An arginine on a β-strand, flanked by an isoleucine and a lysine, marked the site where this antibody Fv met its target, an archaeal type II toxin-antitoxin system PemK/MazF family toxin. Every structure and outcome described here was predicted by computation, and none was measured.

Target sequence: MSLKQGSIVLVDFSYSNLKETKYRPALVISSSEYNEQSSDIVVLRVTSRGRDSSWELKILKNDMAEGTLDIEPSYVKVDSIYSVEKNIIRKVVARLKEEKIKEIKDQLIELFS

Starting Fv: VH: QVQLQESGPGLVKPSETLSLTCTVSGFSASYYNIHWVRQAPGKGLEWLGVIRTHGSTDYNTPFTSRLTISVDTSKNQFSLKLSSVTAADTAVYYCAREERGTLAHWGQGTLVTVSS VL: EIVLTQSPDFQSVTPKEKVTITCRASQSVNDSLHWYQQKPDQSPKLLIKHASTLESGIPSRFSGSGSGTDFTLTINSLEAEDAATYYCQQDFYYLYTFGQGTKLEIK

Modelled complex:
Amino acid sequence: MSLKQGSIVLVDFSYSNLKETKYRPALVISSSEYNEQSSDIVVLRVTSRGRDSSWELKILKNDMAEGTLDIEPSYVKVDSIYSVEKNIIRKVVARLKEEKIKEIKDQLIELFS
Amino acid sequence: QVQLQESGPGLVKPSETLSLTCTVSGFSASYYNIHWVRQAPGKGLEWLGVIRTHGSTDYNTPFTSRLTISVDTSKNQFSLKLSSVTAADTAVYYCAREERGTLAHWGQGTLVTVSS
Amino acid sequence: EIVLTQSPDFQSVTPKEKVTITCRASQSVNDSLHWYQQKPDQSPKLLIKHASTLESGIPSRFSGSGSGTDFTLTINSLEAEDAATYYCQQDFYYLYTFGQGTKLEIK
């Protein structure tokens, strides 16, 4: 399965968390080309309990190119980076506009600079 | 006790707006996603769209310009409006309550015929 | 869009036989695939959820299997009341889709 960069997905982090079976939103940040060829994808955590800061970037319903965001505002935690297997993805709920994807990628690069 | 009931006019003229109501009981309209699905005579099921608990909607691609799904939580009612109808919109229309991605509870359906 | 293609479109079957219906997704839907039965003039009824979980109240002769792109609904020892149209449905993407349906008739 090919997941596009910038997709917002629900992921079963319970295996990573060890405590509960709950789905959490995450942003697919690995390239679409990488995602086509790997059993894993790289995601950034999404939360509704963030702050608009350098490392927690706000996303709004108007930032969606496709689908809908359930909770507005939500925040992408650029410092919460996970590699996850595609088979723990429960659902694809939305995809960000390219402009917002670029903003997040730029901040992710800054994290490593 | 979970019940959904579709209602509306059975006959709609071409180019007019098809308007349906889904009245629900045994649960609050504000706590569940509601989907609309239709079935043309002798044909398969066609997913039309969803309204979610936070009010957002998604519509099947062919209907994005013509379809509106809404909710009135004070009346425990969902509404579907489909504008500019043609004979191709003749179908039985269902509302259904989602349970974790499944459509576990369905209304009985209401036939809408689009005819001059 | 995720297209679900069912096979066969129609099948005429003898009571007590094992019946297998397939659903193939154009892209992986992991286990987000569900099966419905629809009898004439009735609303669809959920049979199998999440590929293989039997819905409460559904007879145990119904079972589901598969993941990813290939899914199977099995009726072990068909009964006359199982004459119906069967649909698969995915919710992996925010736009839900149904398969085109498989109609079972009793010989």

Numbering is sequential along each chain. Antibody residues are marked HC (heavy chain) or LC (light chain), and unmarked residues belong to the target. Each mutant was compared with the parent sequence, the best design at that point.

HC S56N with LC N30Y was predicted to impair binding severely. LC N30 had hydrogen-bonded to the backbone of K86 and I89, and HC S56 had rested against T68. The mutant could not be placed reliably on the target, perhaps because tyrosine could not replace a short amide so close to the backbone.

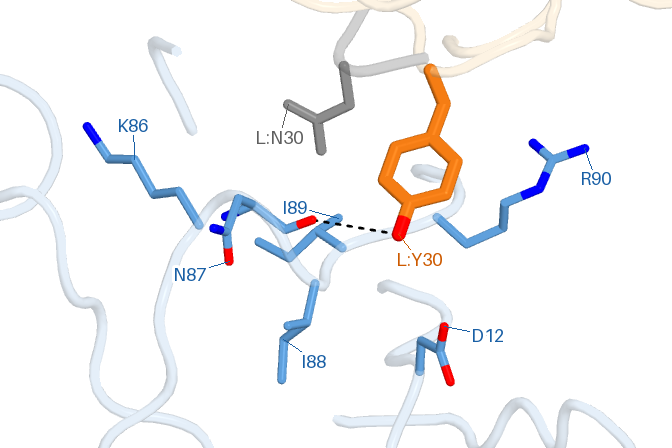
LC N30Y near target K86, N87 and I89, with the old side chain gray, the new one orange and target residues blue. Dashes in these pictures mark polar contacts in a single prediction; some don't hold up in repeat predictions, and the text doesn't count them.

In the mutant carrying HC D58F and LC D91N, predicted recognition of the target was far poorer. LC D91 had formed salt bridges with R90 and K91, whereas HC D58 had only grazed G67 and T68. No dependable complex emerged, but neutralizing LC D91 seemed the likelier cause.

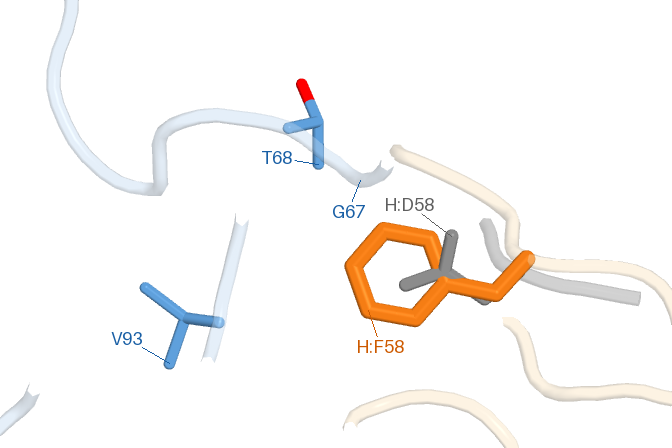
HC D58F beside target G67, T68 and V93.

Taken together, HC D58E and LC Y93M appeared binding-neutral in the prediction. The longer acid remained at the margin near G67, and methionine lay against V92 as tyrosine had, suggesting that this contact did not need a ring. The parent sequence was kept.

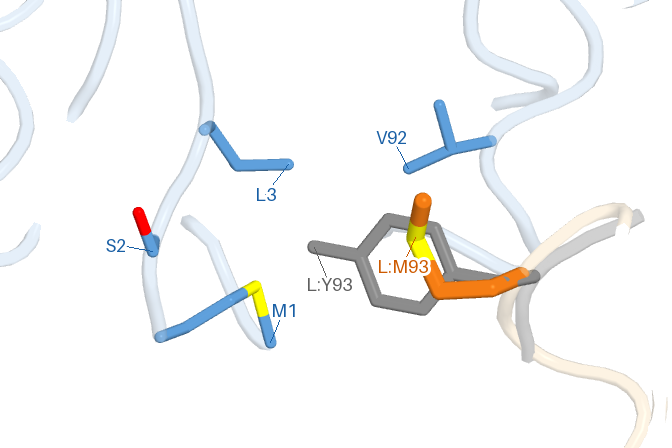
LC Y93M with target V92 and the N-terminal M1, S2 and L3.

For LC D91S with LC F92Y, predicted binding fell far below that of the parent sequence. LC F92 had nestled among M1, I89, R90, K91 and V92, pairing its backbone with V92. The mutations added a hydroxyl there and removed the neighbouring acid; without a trustworthy structure, either could have been responsible.

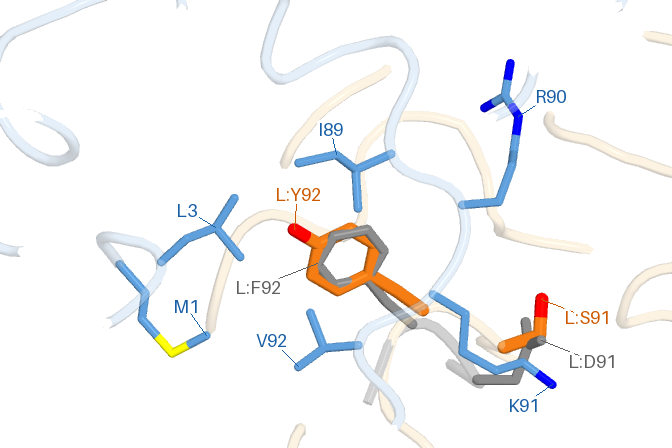
LC F92Y and LC D91S against target M1, I89, R90, K91 and V92.

HC R100E, LC F92D and LC Y93M together were predicted to impair binding greatly. HC R100 had bonded to R90 through its backbone, and the mutant's contacts were uncertain. Since LC Y93M had been tolerated earlier, a plausible cost was putting a carboxylate where the phenyl ring had packed.

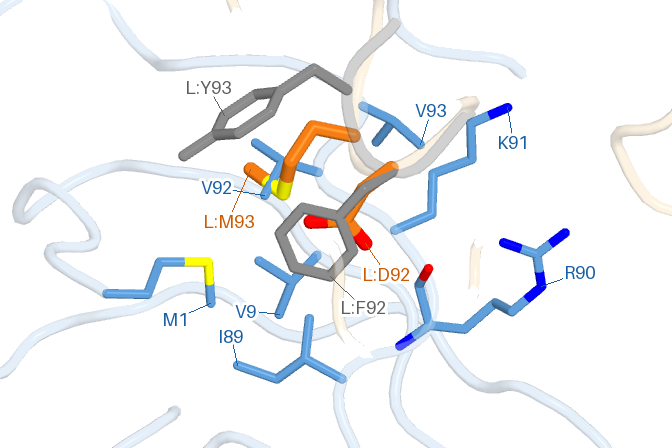
LC F92D and LC Y93M, overlaid on the parent's pose, near target M1, I89 and V92.

With HC D58S and LC Y94K, modelled recognition was much poorer. LC Y94 had covered E66, G67 and V93, hydrogen-bonded to E66 and paired with the V92 backbone. Lysine might have complemented E66 in charge, but it lacked the broad ring, and no convincing binding mode was found.

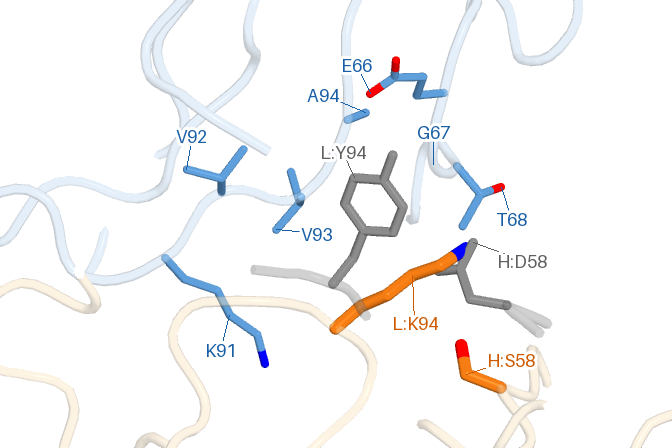
LC Y94K and HC D58S near target E66, G67, T68 and V93.

As a pair, LC F92V and LC Y96F appeared to disfavor binding strongly in the model. LC Y96 had only brushed K91, so shrinking the well-packed LC F92 to valine was the more probable explanation, although the mutant's placement was too uncertain to confirm it.

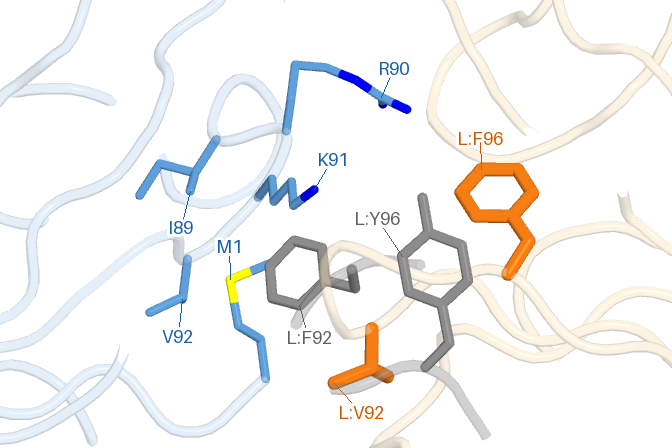
LC F92V and LC Y96F with target M1, I89, R90, K91 and V92.

The prediction for HC R100Y with LC D91Y was much weaker binding, with no well-defined complex. A bulky neutral ring replaced the acid facing R90 and K91. Asparagine, serine and tyrosine had all fared badly there, which pointed to a need for the charge, though each came with another mutation.

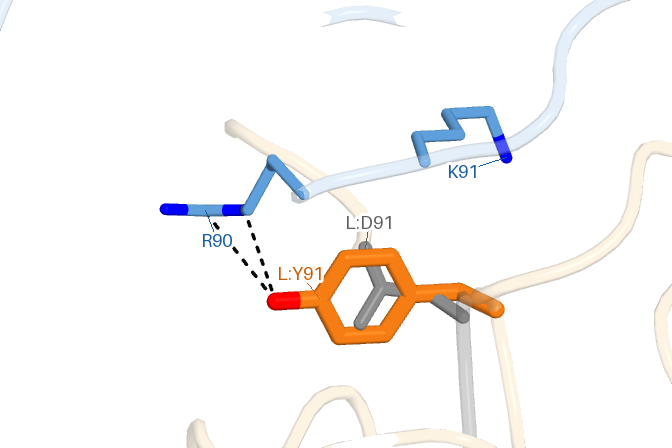
LC D91Y facing target R90 and K91.

HC R52Y with HC H54S was predicted to improve binding. The arginine had scarcely reached T68 and D70, whereas tyrosine lay against both. Serine kept the hydrogen bond that histidine had made to D70. The new packing may have outweighed that lost at HC positions 54 and 56, and this mutant became the parent sequence.

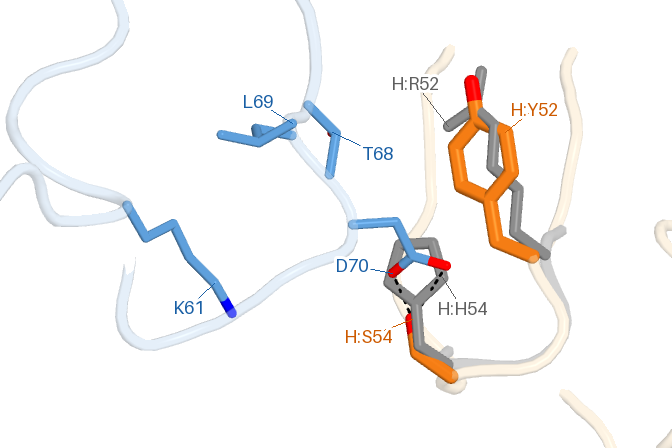
HC H54S and HC R52Y beside target K61, T68, L69 and D70.

In the mutant with HC R100D and LC S32G, computed recognition was better. Aspartate formed a salt bridge with R90, where arginine had offered a backbone hydrogen bond and a like charge. Glycine gave up the serine's hydrogen bonds to R90, so the charge reversal was the likelier benefit. Both mutations were carried forward.

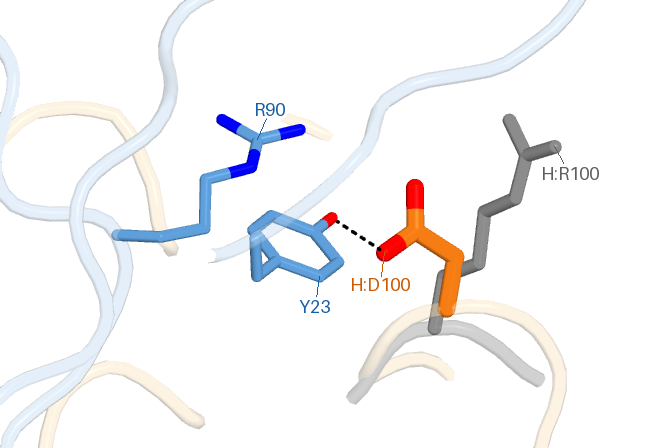
HC R100D with target Y23 and R90.

Taken as a set, HC Y31S, HC Y52K and HC D58N appeared to favor binding in the prediction. Lysine exchanged ring packing on D70 for a salt bridge, and also hydrogen-bonded to T68, plausibly a better match for this polar, acidic loop. Asparagine retained the T68 hydrogen bond that aspartate had by then acquired, while HC position 31 made no lasting contact either way. HC S54 and HC S56 also settled against the loop. All three mutations entered the parent sequence.

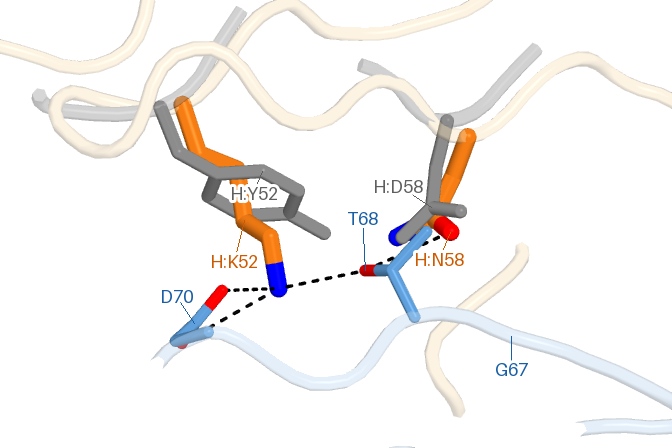
HC Y52K and HC D58N along target G67, T68 and D70.

For HC K52Y, HC S56N and LC N30Y, predicted binding was greatly weakened relative to the parent sequence. HC N56 gained hydrogen bonds to T68 and the L69 backbone, but the D70 salt bridge disappeared, as did the bond from HC N58 to T68. LC Y30 leaned on M1 and N87 instead of bonding to K86 and I89. The new contacts apparently did not repay those losses.

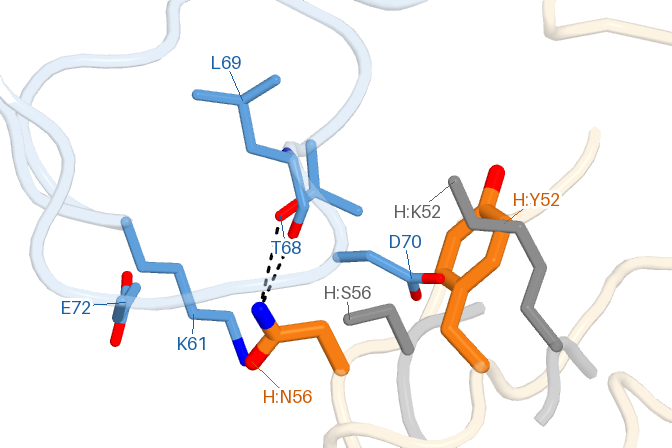
HC S56N and HC K52Y near target T68, L69 and D70.

LC F92W with LC Y94V was predicted to impair binding. Both backbone bonds to V92 survived, and tryptophan kept most of the phenylalanine's packing, touching L3 in place of M1. Valine, however, lost contact with E66 and A94, and the contacts of HC S56 and HC N58 with T68 lapsed. The preserved backbone pairing may explain why the setback was not larger.

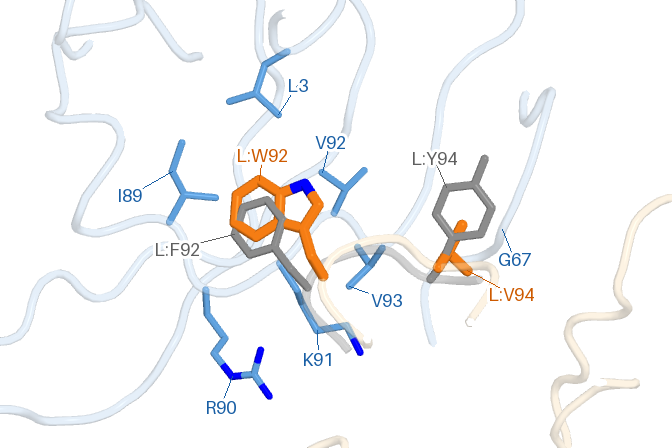
LC F92W and LC Y94V with target L3, G67 and I89 through V93.

In the mutant with HC S56G, LC F92S and LC Y93M, predicted recognition was far poorer. Glycine removed the side chain that had touched T68, and serine could hardly have covered the surface left by phenylalanine. The complex was too ill-defined to separate these effects.

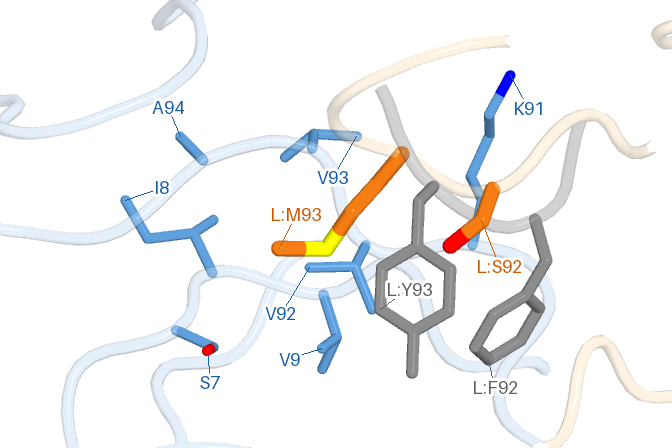
LC Y93M and LC F92S, overlaid on the parent's pose, near target V9 and K91 through A94.

Together, HC G101Q, LC F92Y and LC Y94L appeared to disfavor binding strongly in the model. Glutamine engaged R90, which glycine had hardly touched. Leucine still packed but lost the hydrogen bonds to E66 and the V92 backbone, and LC Y92 no longer lay against M1 or V92. HC hydrogen bonds to D70 and T68 also went, suggesting a disturbance across the interface.

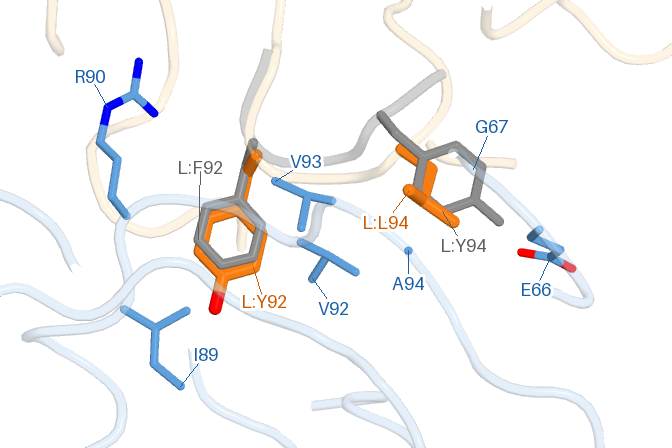
LC Y94L and LC F92Y among target E66, G67, I89, R90 and V92.

The best design therefore carried HC Y31S, HC R52K, HC H54S, HC D58N, HC R100D and LC S32G. It ranked far above the start in predicted binding, with a confidently modelled interface.

Final Fv: VH: QVQLQESGPGLVKPSETLSLTCTVSGFSASSYNIHWVRQAPGKGLEWLGVIKTSGSTNYNTPFTSRLTISVDTSKNQFSLKLSSVTAADTAVYYCAREEDGTLAHWGQGTLVTVSS VL: EIVLTQSPDFQSVTPKEKVTITCRASQSVNDGLHWYQQKPDQSPKLLIKHASTLESGIPSRFSGSGSGTDFTLTINSLEAEDAATYYCQQDFYYLYTFGQGTKLEIK

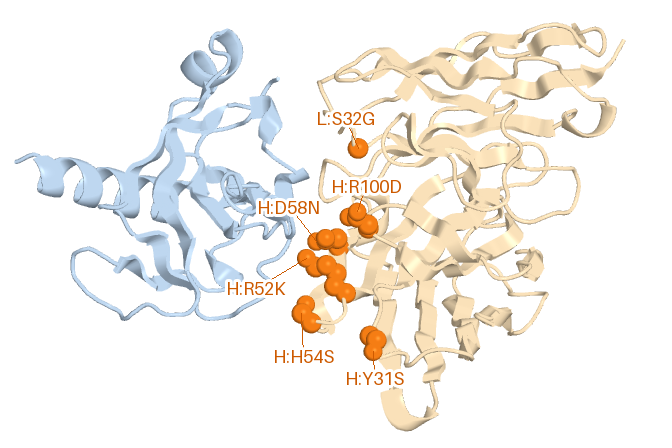
The final complex, with the target pale blue, the Fv pale orange and side chains differing from the start as orange spheres.

The predictions favored a binder that paired its backbone with V92 through LC F92 and LC Y94, with the phenyl ring packed around I89 and the tyrosine hydrogen-bonded to E66. They favored acids at HC 100 and LC 91 facing R90, and asparagine at LC 30 against the K86 and I89 backbone. The loop bearing T68 and D70 was best served by lysine at HC 52, with small polar residues at HC 54, 56 and 58. LC 93 accepted methionine as well as tyrosine. Because mutations always came in groups, these assignments remained inferences, but the changes to avoid were neutralizing LC D91, putting tyrosine at LC 30, and replacing LC F92 or LC Y94.